# A nanobody on the β-strands of a DUF2500 family protein

The surface this binder covers is built mostly from β-strands, with a few loop residues alongside, and it presents a mixture of nonpolar, polar and charged side chains. It belongs to our target, a DUF2500 family protein from Bacillota, and the sequence used here may be a single domain of that protein. The binder is a nanobody, whose variable loops CDR1, CDR2 and CDR3 rise from a conserved framework.

Target sequence: MKKEEAIIRVEATLVNKQTANYNAVEGLEDPMEMYELDFEANGKIVSFEVSIFEYQVVEVGMKGLLVYKGVDLISFGNWIKDFKMK

Starting nanobody: QWQLVESGGGLVQAGGSLRLSCTASGFTSPIDIMAWYRQTAGNEREWVAFITNSGSTVYAKSVKGRFTISRDNAKNTVYLQMNSLKPEDTAVYYCATWLKPEGHVSEPHWGQGTPVTVSS

The two are predicted to dock like this:
């Protein structure tokens, strides 16, 4: 029996994308910018941190096959391919 | 104890308009995404429109251009303005909310639904 998380394949809609600046301590001069994609599938929202490259190729409203494993986005439609595939 | 209270449903003639409201109260964390879903008999709930806390919106193709979602964050209230209604819009409309997630999956909170009937 495998103990790894299963790969999930589900039709999803990108419903939100956002950036966030992370300051671990007040006074940081160069906050870390994070890119997040939020997908709706079957009444749930599943969220992933991605790079600017994935972030830039998708727009809210796009619908397609979302493939992920645990917290790792693998692909979304034809726009994101092999992001965390290994 | 959280609540989602929908209102504004009813009977309307085709081509008419309705405005749905949903007010959230008693949530212990900020509401991130609010949405409207609808359900017809014998079918799964389908999403209609989403709105984020910053005001970004997404619409299902079947309602785009006819329905407008909006929210008032001070009142924790989401609205659905439904114009040019068609008999196909007949459904029970559900309010849904998602809190800002602490993990990567957020489960929705559902209202009890408000029925909308569009007669021809």
């Amino acid at each position: 029996m495998k103990k790894e998380e299963a790969i999930i394949r589900v039709e999803a809609t990108l419903v939100n994308k956002q950036t966030a600046n992370y300051n671990a301590v007040e006074g940081l001069e160069d906050p870390m910018e994070m890119y997040e994609l939020d997908f709706e599938a079957n009444g749930k929202i599943v969220s992933f941190e991605v790079s600017i490259f994935e972030y830039q190729v998708v727009e809210v409203g796009m619908k397609g096959l979302l493939v992920y494993k645990g917290v790792d986005l693998i692909s979304f439609g034809n726009w994101i391919k092999d992001f965390k595939m290994k | 104890q959280w609540q989602l209270v929908e209102s504004g449903g009813g009977l309307v003639q085709a081509g008419g308009s309705l405005r749905l409201s949903c007010t959230a109260s008693g949530f212990t964390s900020p509401i991130d995404i609010m949405a409207w879903y609808r359900q017809t008999a014998g079918n799964e709930r389908e999403w209609v429109a989403f709105i984020t806390n910053s005001g970004s919106t997404v619409y299902a193709k079947s309602v785009k251009g006819r329905f407008t979602i909006s929210r008032d964050n001070a009142k924790n209230t989401v609205y659905l303005q439904m114009n040019s209604l068609k008999p196909e819009d007949t459904a029970v409309y559900y309010c849904a909310t998602w809190l800002k997630p602490e993990g990567h999956v957020s489960e929705p909170h559902w209202g009890q639904g408000t029925p909308v009937t569009v007669s021809s």

All structures here are predicted, and every change in binding is computed from them rather than measured. Residues are numbered sequentially along each chain, not by an antibody convention. Swaps are always in the binder, and each variant is built from and compared with the best design so far, which we call the reference. The first reference is the starting nanobody, which cannot be placed on the target with confidence.

## The CDR3 loop

In the E107R variant, the predicted interaction with the target is weakened. The swap turns a negative CDR3 side chain into a longer, positive one. Neither version of the binder has a reliable position on the target, so contacts cannot explain the loss. We keep E107.

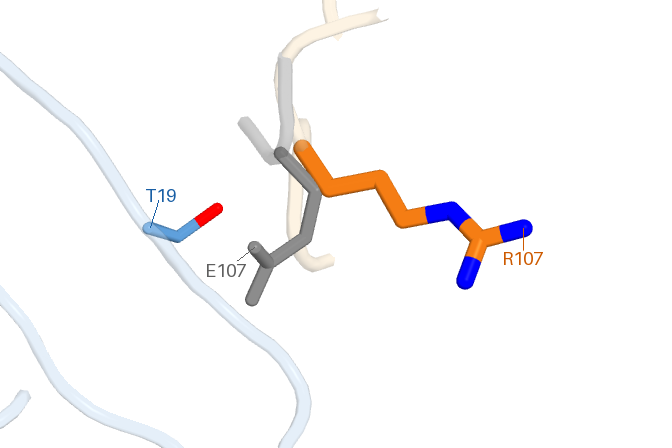
The E107R swap near target T19, with the old binder laid onto the new pose, the old side chain in gray, the new one in orange and the target residue in blue. Each close-up shows one of several predicted models, with close polar atoms joined by dashes; a bond that most other predictions lack is treated as absent in the text.

When we examine binding for W98E together with S106E, the computed result is a loss relative to the reference. Both swaps add negative charge to CDR3, one replacing a large aromatic ring and the other a small hydroxyl side chain. The placement remains uncertain, and we cannot tell which swap is responsible. Neither is kept.

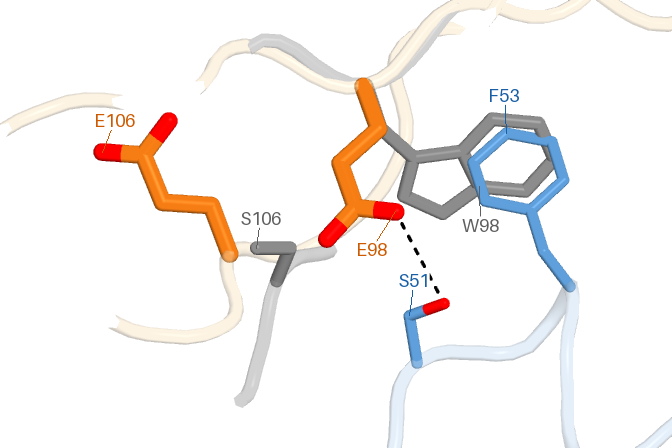
The W98E and S106E swaps with target S51 and F53, the old binder laid onto the new pose.

As for W98F with H104L, this variant is predicted to bind about as well as the reference. In CDR3, position 98 stays aromatic but loses its ring NH, while position 104 becomes aliphatic. There is still no dependable complex to inspect, and a tie could hide opposing effects. The starting design remains the reference.

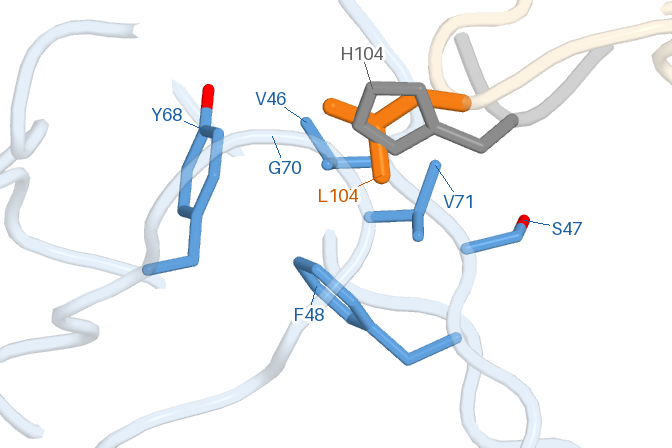
The H104L swap with target V46, S47, F48, Y68, G70 and V71.

For K100T with H104Y, the predicted affinity points down. CDR3 gives up a positive charge at 100 and takes on a larger ring at 104. With the binding geometry unresolved, we have no contacts to account for the decline, and both swaps are dropped.

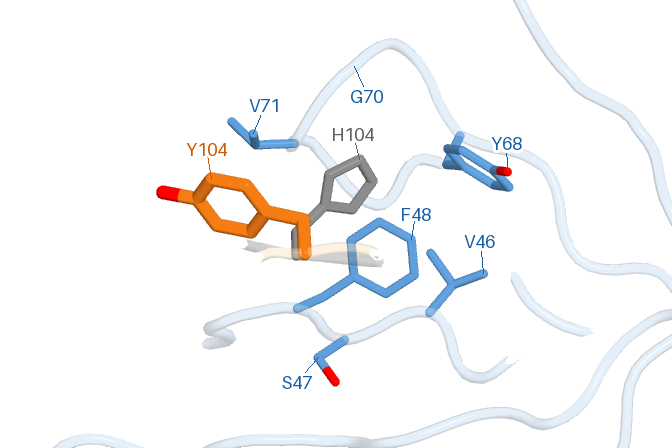
The H104Y swap with target V46, S47, F48, Y68, G70 and V71.

## CDR2, CDR3 and the target strand from K44 to F48

Introduce T52P in CDR2 along with S106T in CDR3, and what you get is an improvement in predicted binding. The binder now takes up a well-defined position. Its P52 rests against target N16, and its T106 forms a backbone-to-backbone hydrogen bond with target I45.

Proline restricts the backbone, and β-branched threonine tends to favor the extended shape needed to pair with a strand. Either could plausibly steady its loop, but because they arrive together, neither earns the credit alone. Both are carried into the new reference.

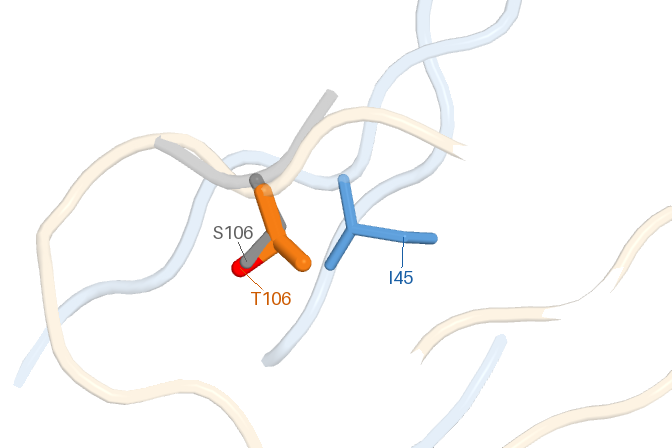
The S106T swap beside target I45.

In the G103A variant, the modelled interaction is essentially preserved. Neither glycine nor alanine at this CDR3 position makes a lasting contact with the target, which may be why the extra methyl group matters so little. Nearby, binder V105 gains a contact with target V46, without a clear benefit. The reference keeps G103.

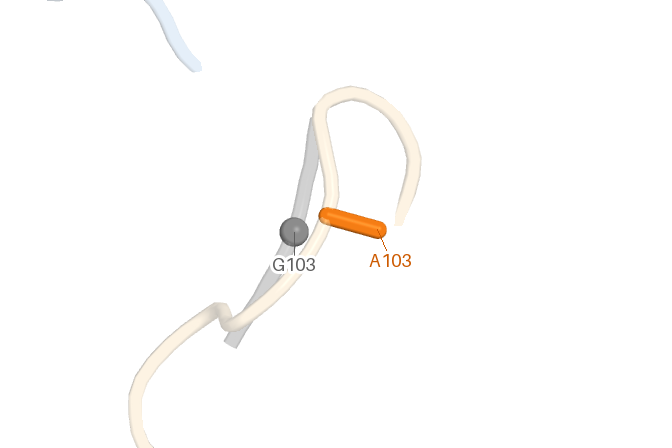
The G103A swap, with no target residue close enough to be drawn.

When we examine V105P together with P108R, the result is a large loss in predicted binding. In the reference, these CDR3 residues lie against the target, binder V105 on target K44 and binder P108 on target G43. After the swaps, the binder can no longer be placed reliably.

Proline at 105 removes a backbone NH and may distort the segment that pairs with the target strand. Arginine at 108 releases a backbone constraint and could bring positive charge close to target K44. Either might be the cause, and both swaps are discarded.

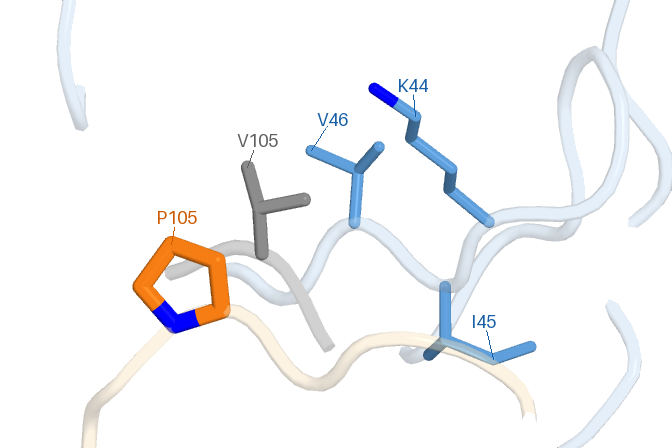
The V105P swap with target K44, I45 and V46, the variant laid onto the earlier design's pose.

As for H104T, this binder is predicted to hold the target far more tightly. Binder H104 pairs its backbone with that of target S47, hydrogen-bonds further to the backbone of target S47 and G70, and leans on target Y68 and V71. Threonine keeps the backbone pairing and sits against target F48. Elsewhere, binder W47 meets target E40, and binder P101 meets target S47.

A reasonable inference is that a compact, β-branched residue lets CDR3 settle better along the strand. This fits the lack of gain with the larger leucine and tyrosine, although those came with other swaps in an earlier design. Notice that a residue can give up contacts while the design improves. T104 joins the reference.

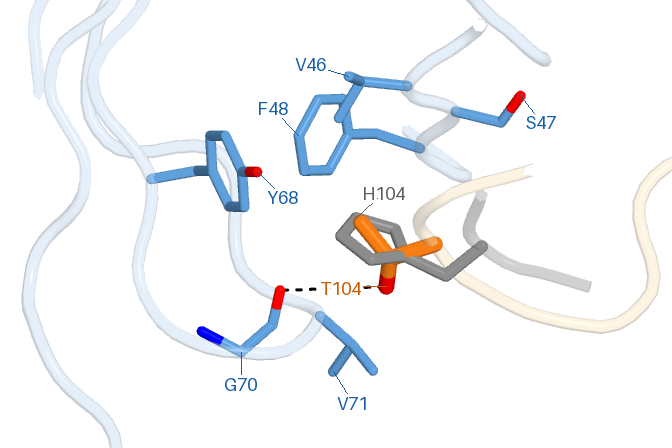
The H104T swap with target V46, S47, F48, Y68, G70 and V71.

## The target face around V15, D38 and E40

For V58L in CDR2, the predicted affinity points up. Binder V58 touches target V15 and V60, and leucine keeps those contacts while also reaching target G61. The longer nonpolar side chain probably fills this hydrophobic patch better. There are distant changes too: binder W98 gains a hydrogen bond to the backbone of target G43, while binder W47 loses touch with target E40. L58 is carried forward.

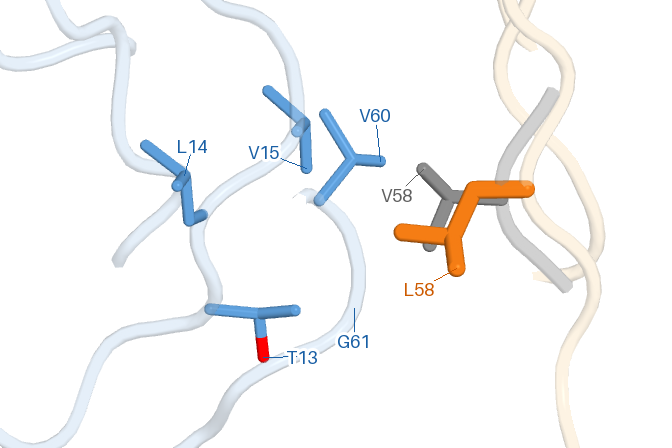
The V58L swap with target T13, L14, V15, V60 and G61.

Introduce W98K in CDR3, and you get a steep decline in predicted binding. Binder W98 both hydrogen-bonds to the backbone of target G43 and lies against target I45, whereas the lysine variant has no trustworthy placement. Lysine can donate hydrogen bonds, but it is flexible and charged and offers no flat surface.

The ring may be what matters, since the earlier pair containing phenylalanine here tied and the pair containing glutamate lost. Those pairs are only indirect support. W98 stays.

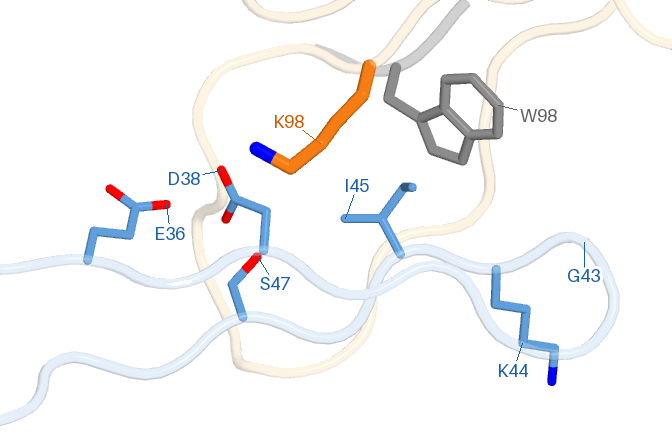
The W98K swap with target E36, D38, G43, K44, I45 and S47.

In the F50N variant, the predicted interaction is greatly weakened. Binder F50, in CDR2, lies across target V15 and E40, and with asparagine the arrangement of the complex becomes uncertain. A short polar amide presumably cannot cover the valine and the carbon stem of the glutamate as a phenyl ring does. We keep F50.

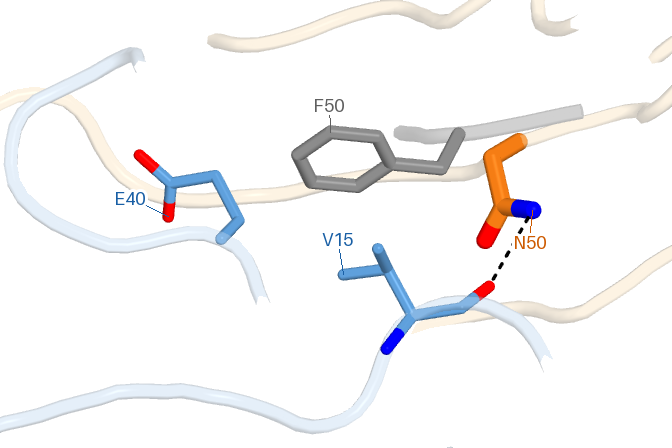
The F50N swap with target V15 and E40.

When we examine D32N in CDR1, the computed binding is roughly level with the reference. Binder D32 sits near target D38, putting negative charges close together. Asparagine removes the binder's charge and only grazes that residue, while binder I33 gains a contact with it. One might expect relief of repulsion to help, and the contacts do not explain why it brings no clear gain. The reference retains D32.

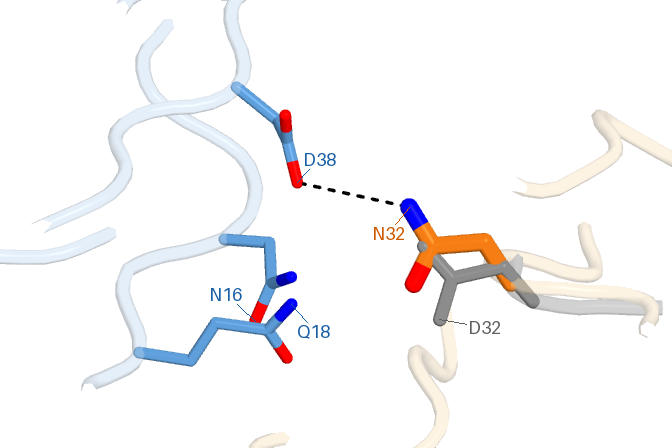
The D32N swap with target N16, Q18 and D38.

## The contacts at target N16 and I45

As for P52T with T106V, this binder is predicted to hold the target far more loosely. In the reference, binder P52 touches target N16 and binder T106 pairs its backbone with target I45. The variant finds no convincing position on the target.

One swap restores the original threonine in CDR2, and the other replaces a CDR3 hydroxyl with a methyl group while keeping the β-branch. The loss could reflect the missing proline, the missing hydroxyl or both. P52 and T106 remain.

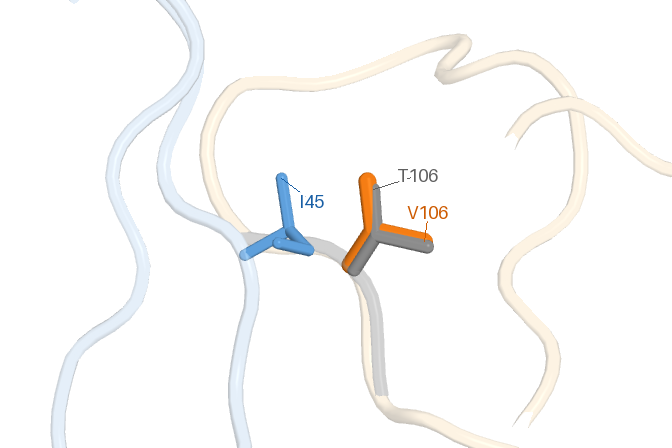
The T106V swap beside target I45.

For T106F alone, the predicted affinity points sharply down. Locally, things look promising: phenylalanine keeps the backbone hydrogen bond to target I45 and also presses against that residue, while binder V105 gains a contact with target V46.

The losses lie elsewhere. Binder I33 parts from target I45, binder W98 loses its hydrogen bond to target G43, and binder T104 loses a contact with target Y68 that it makes in the current reference. The bulky ring seems to win its own contact by unsettling its neighbors, so always look beyond the swapped residue. We keep T106.

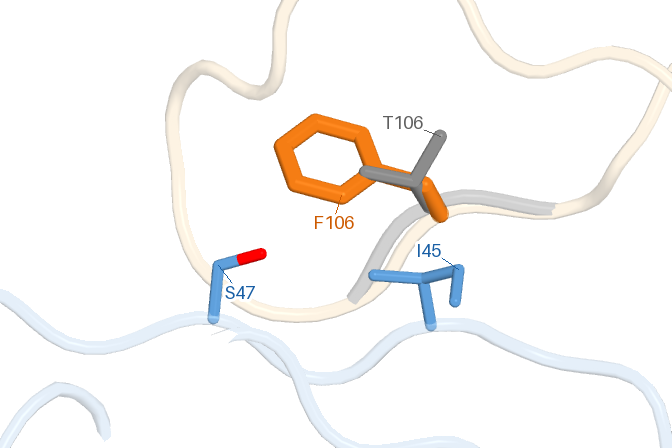
The T106F swap with target I45 and S47.

## CDR2 over target V15 and E40

Introduce F50M, and you get a large decline in predicted binding. Methionine touches target V15 and E40 just as phenylalanine does, so the contact partners do not explain the result. Taken with F50N, it suggests that being hydrophobic is not enough, and that the site prefers a broad, rigid ring to a flexible chain. The swap is not kept.

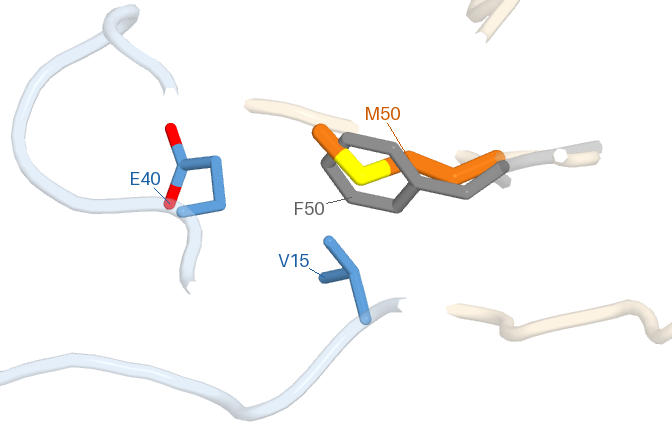
The F50M swap with target V15 and E40.

In the F50R variant, the modelled interaction is severely weakened. Arginine could in principle form a salt bridge with target E40, but it would also bring charge next to the nonpolar target V15. Where phenylalanine covers both residues, arginine leaves the binder without a reliable placement. Polar, flexible nonpolar and positive replacements all fare badly, which supports the inference that the ring's shape matters. F50 stays.

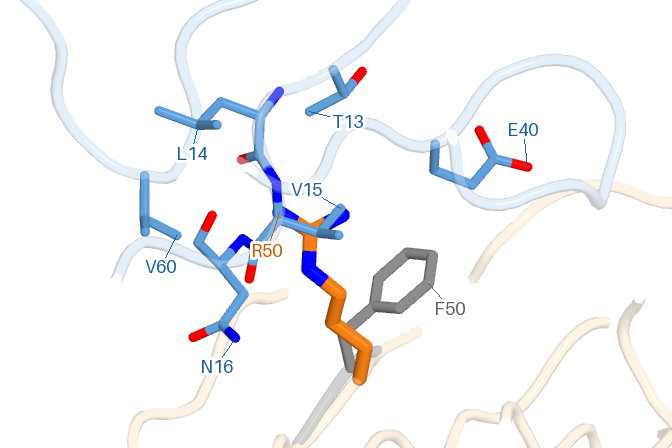
The F50R swap with target T13, L14, V15, N16, E40 and V60, the variant laid onto the earlier design's pose.

## The interface as a whole

The best design carries T52P, V58L, H104T and S106T. It is predicted to bind far better than the starting nanobody, and its interface is modelled with confidence.

Final nanobody: QWQLVESGGGLVQAGGSLRLSCTASGFTSPIDIMAWYRQTAGNEREWVAFIPNSGSTLYAKSVKGRFTISRDNAKNTVYLQMNSLKPEDTAVYYCATWLKPEGTVTEPHWGQGTPVTVSS

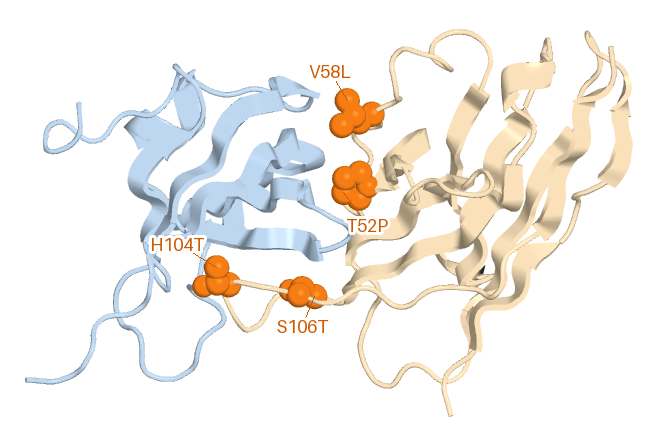
The whole final complex, with the target in pale blue, the binder in pale orange and the side chains that differ from the start as orange spheres.

The predictions favor a CDR3 that runs along the target strand, with binder positions 104 and 106 pairing backbone to backbone with target S47 and I45. Compact threonine suits both, although only at 104 is its gain over the starting residue isolated. Beside them, binder W98 supplies an aromatic surface for target I45 and a hydrogen bond to the backbone of target G43. Binder V105, E107 and P108 gather around target K44, with the glutamate forming a salt bridge.

In CDR2, the predictions favor phenylalanine at 50 over target V15 and E40, and leucine at 58 reaching across target V15, V60 and G61. Proline at 52, favored in company with T106, rests on target N16, to which binder S54 hydrogen-bonds. The framework adds untested contacts, with binder Y37 hydrogen-bonding to target E40 and binder W47 touching target T13. Binder positions 32 and 103 tolerate the small changes tried.

To preserve predicted binding, avoid trading the binder's rings at 50 and 98 for nonaromatic side chains, even when an acidic target residue nearby makes a positive charge tempting. Avoid a bulky ring at 106 and the combination of V105P with P108R. In these models, the target prefers compact residues along its strand, aromatic rings beside them, and a nonpolar side chain long enough to span its valine patch.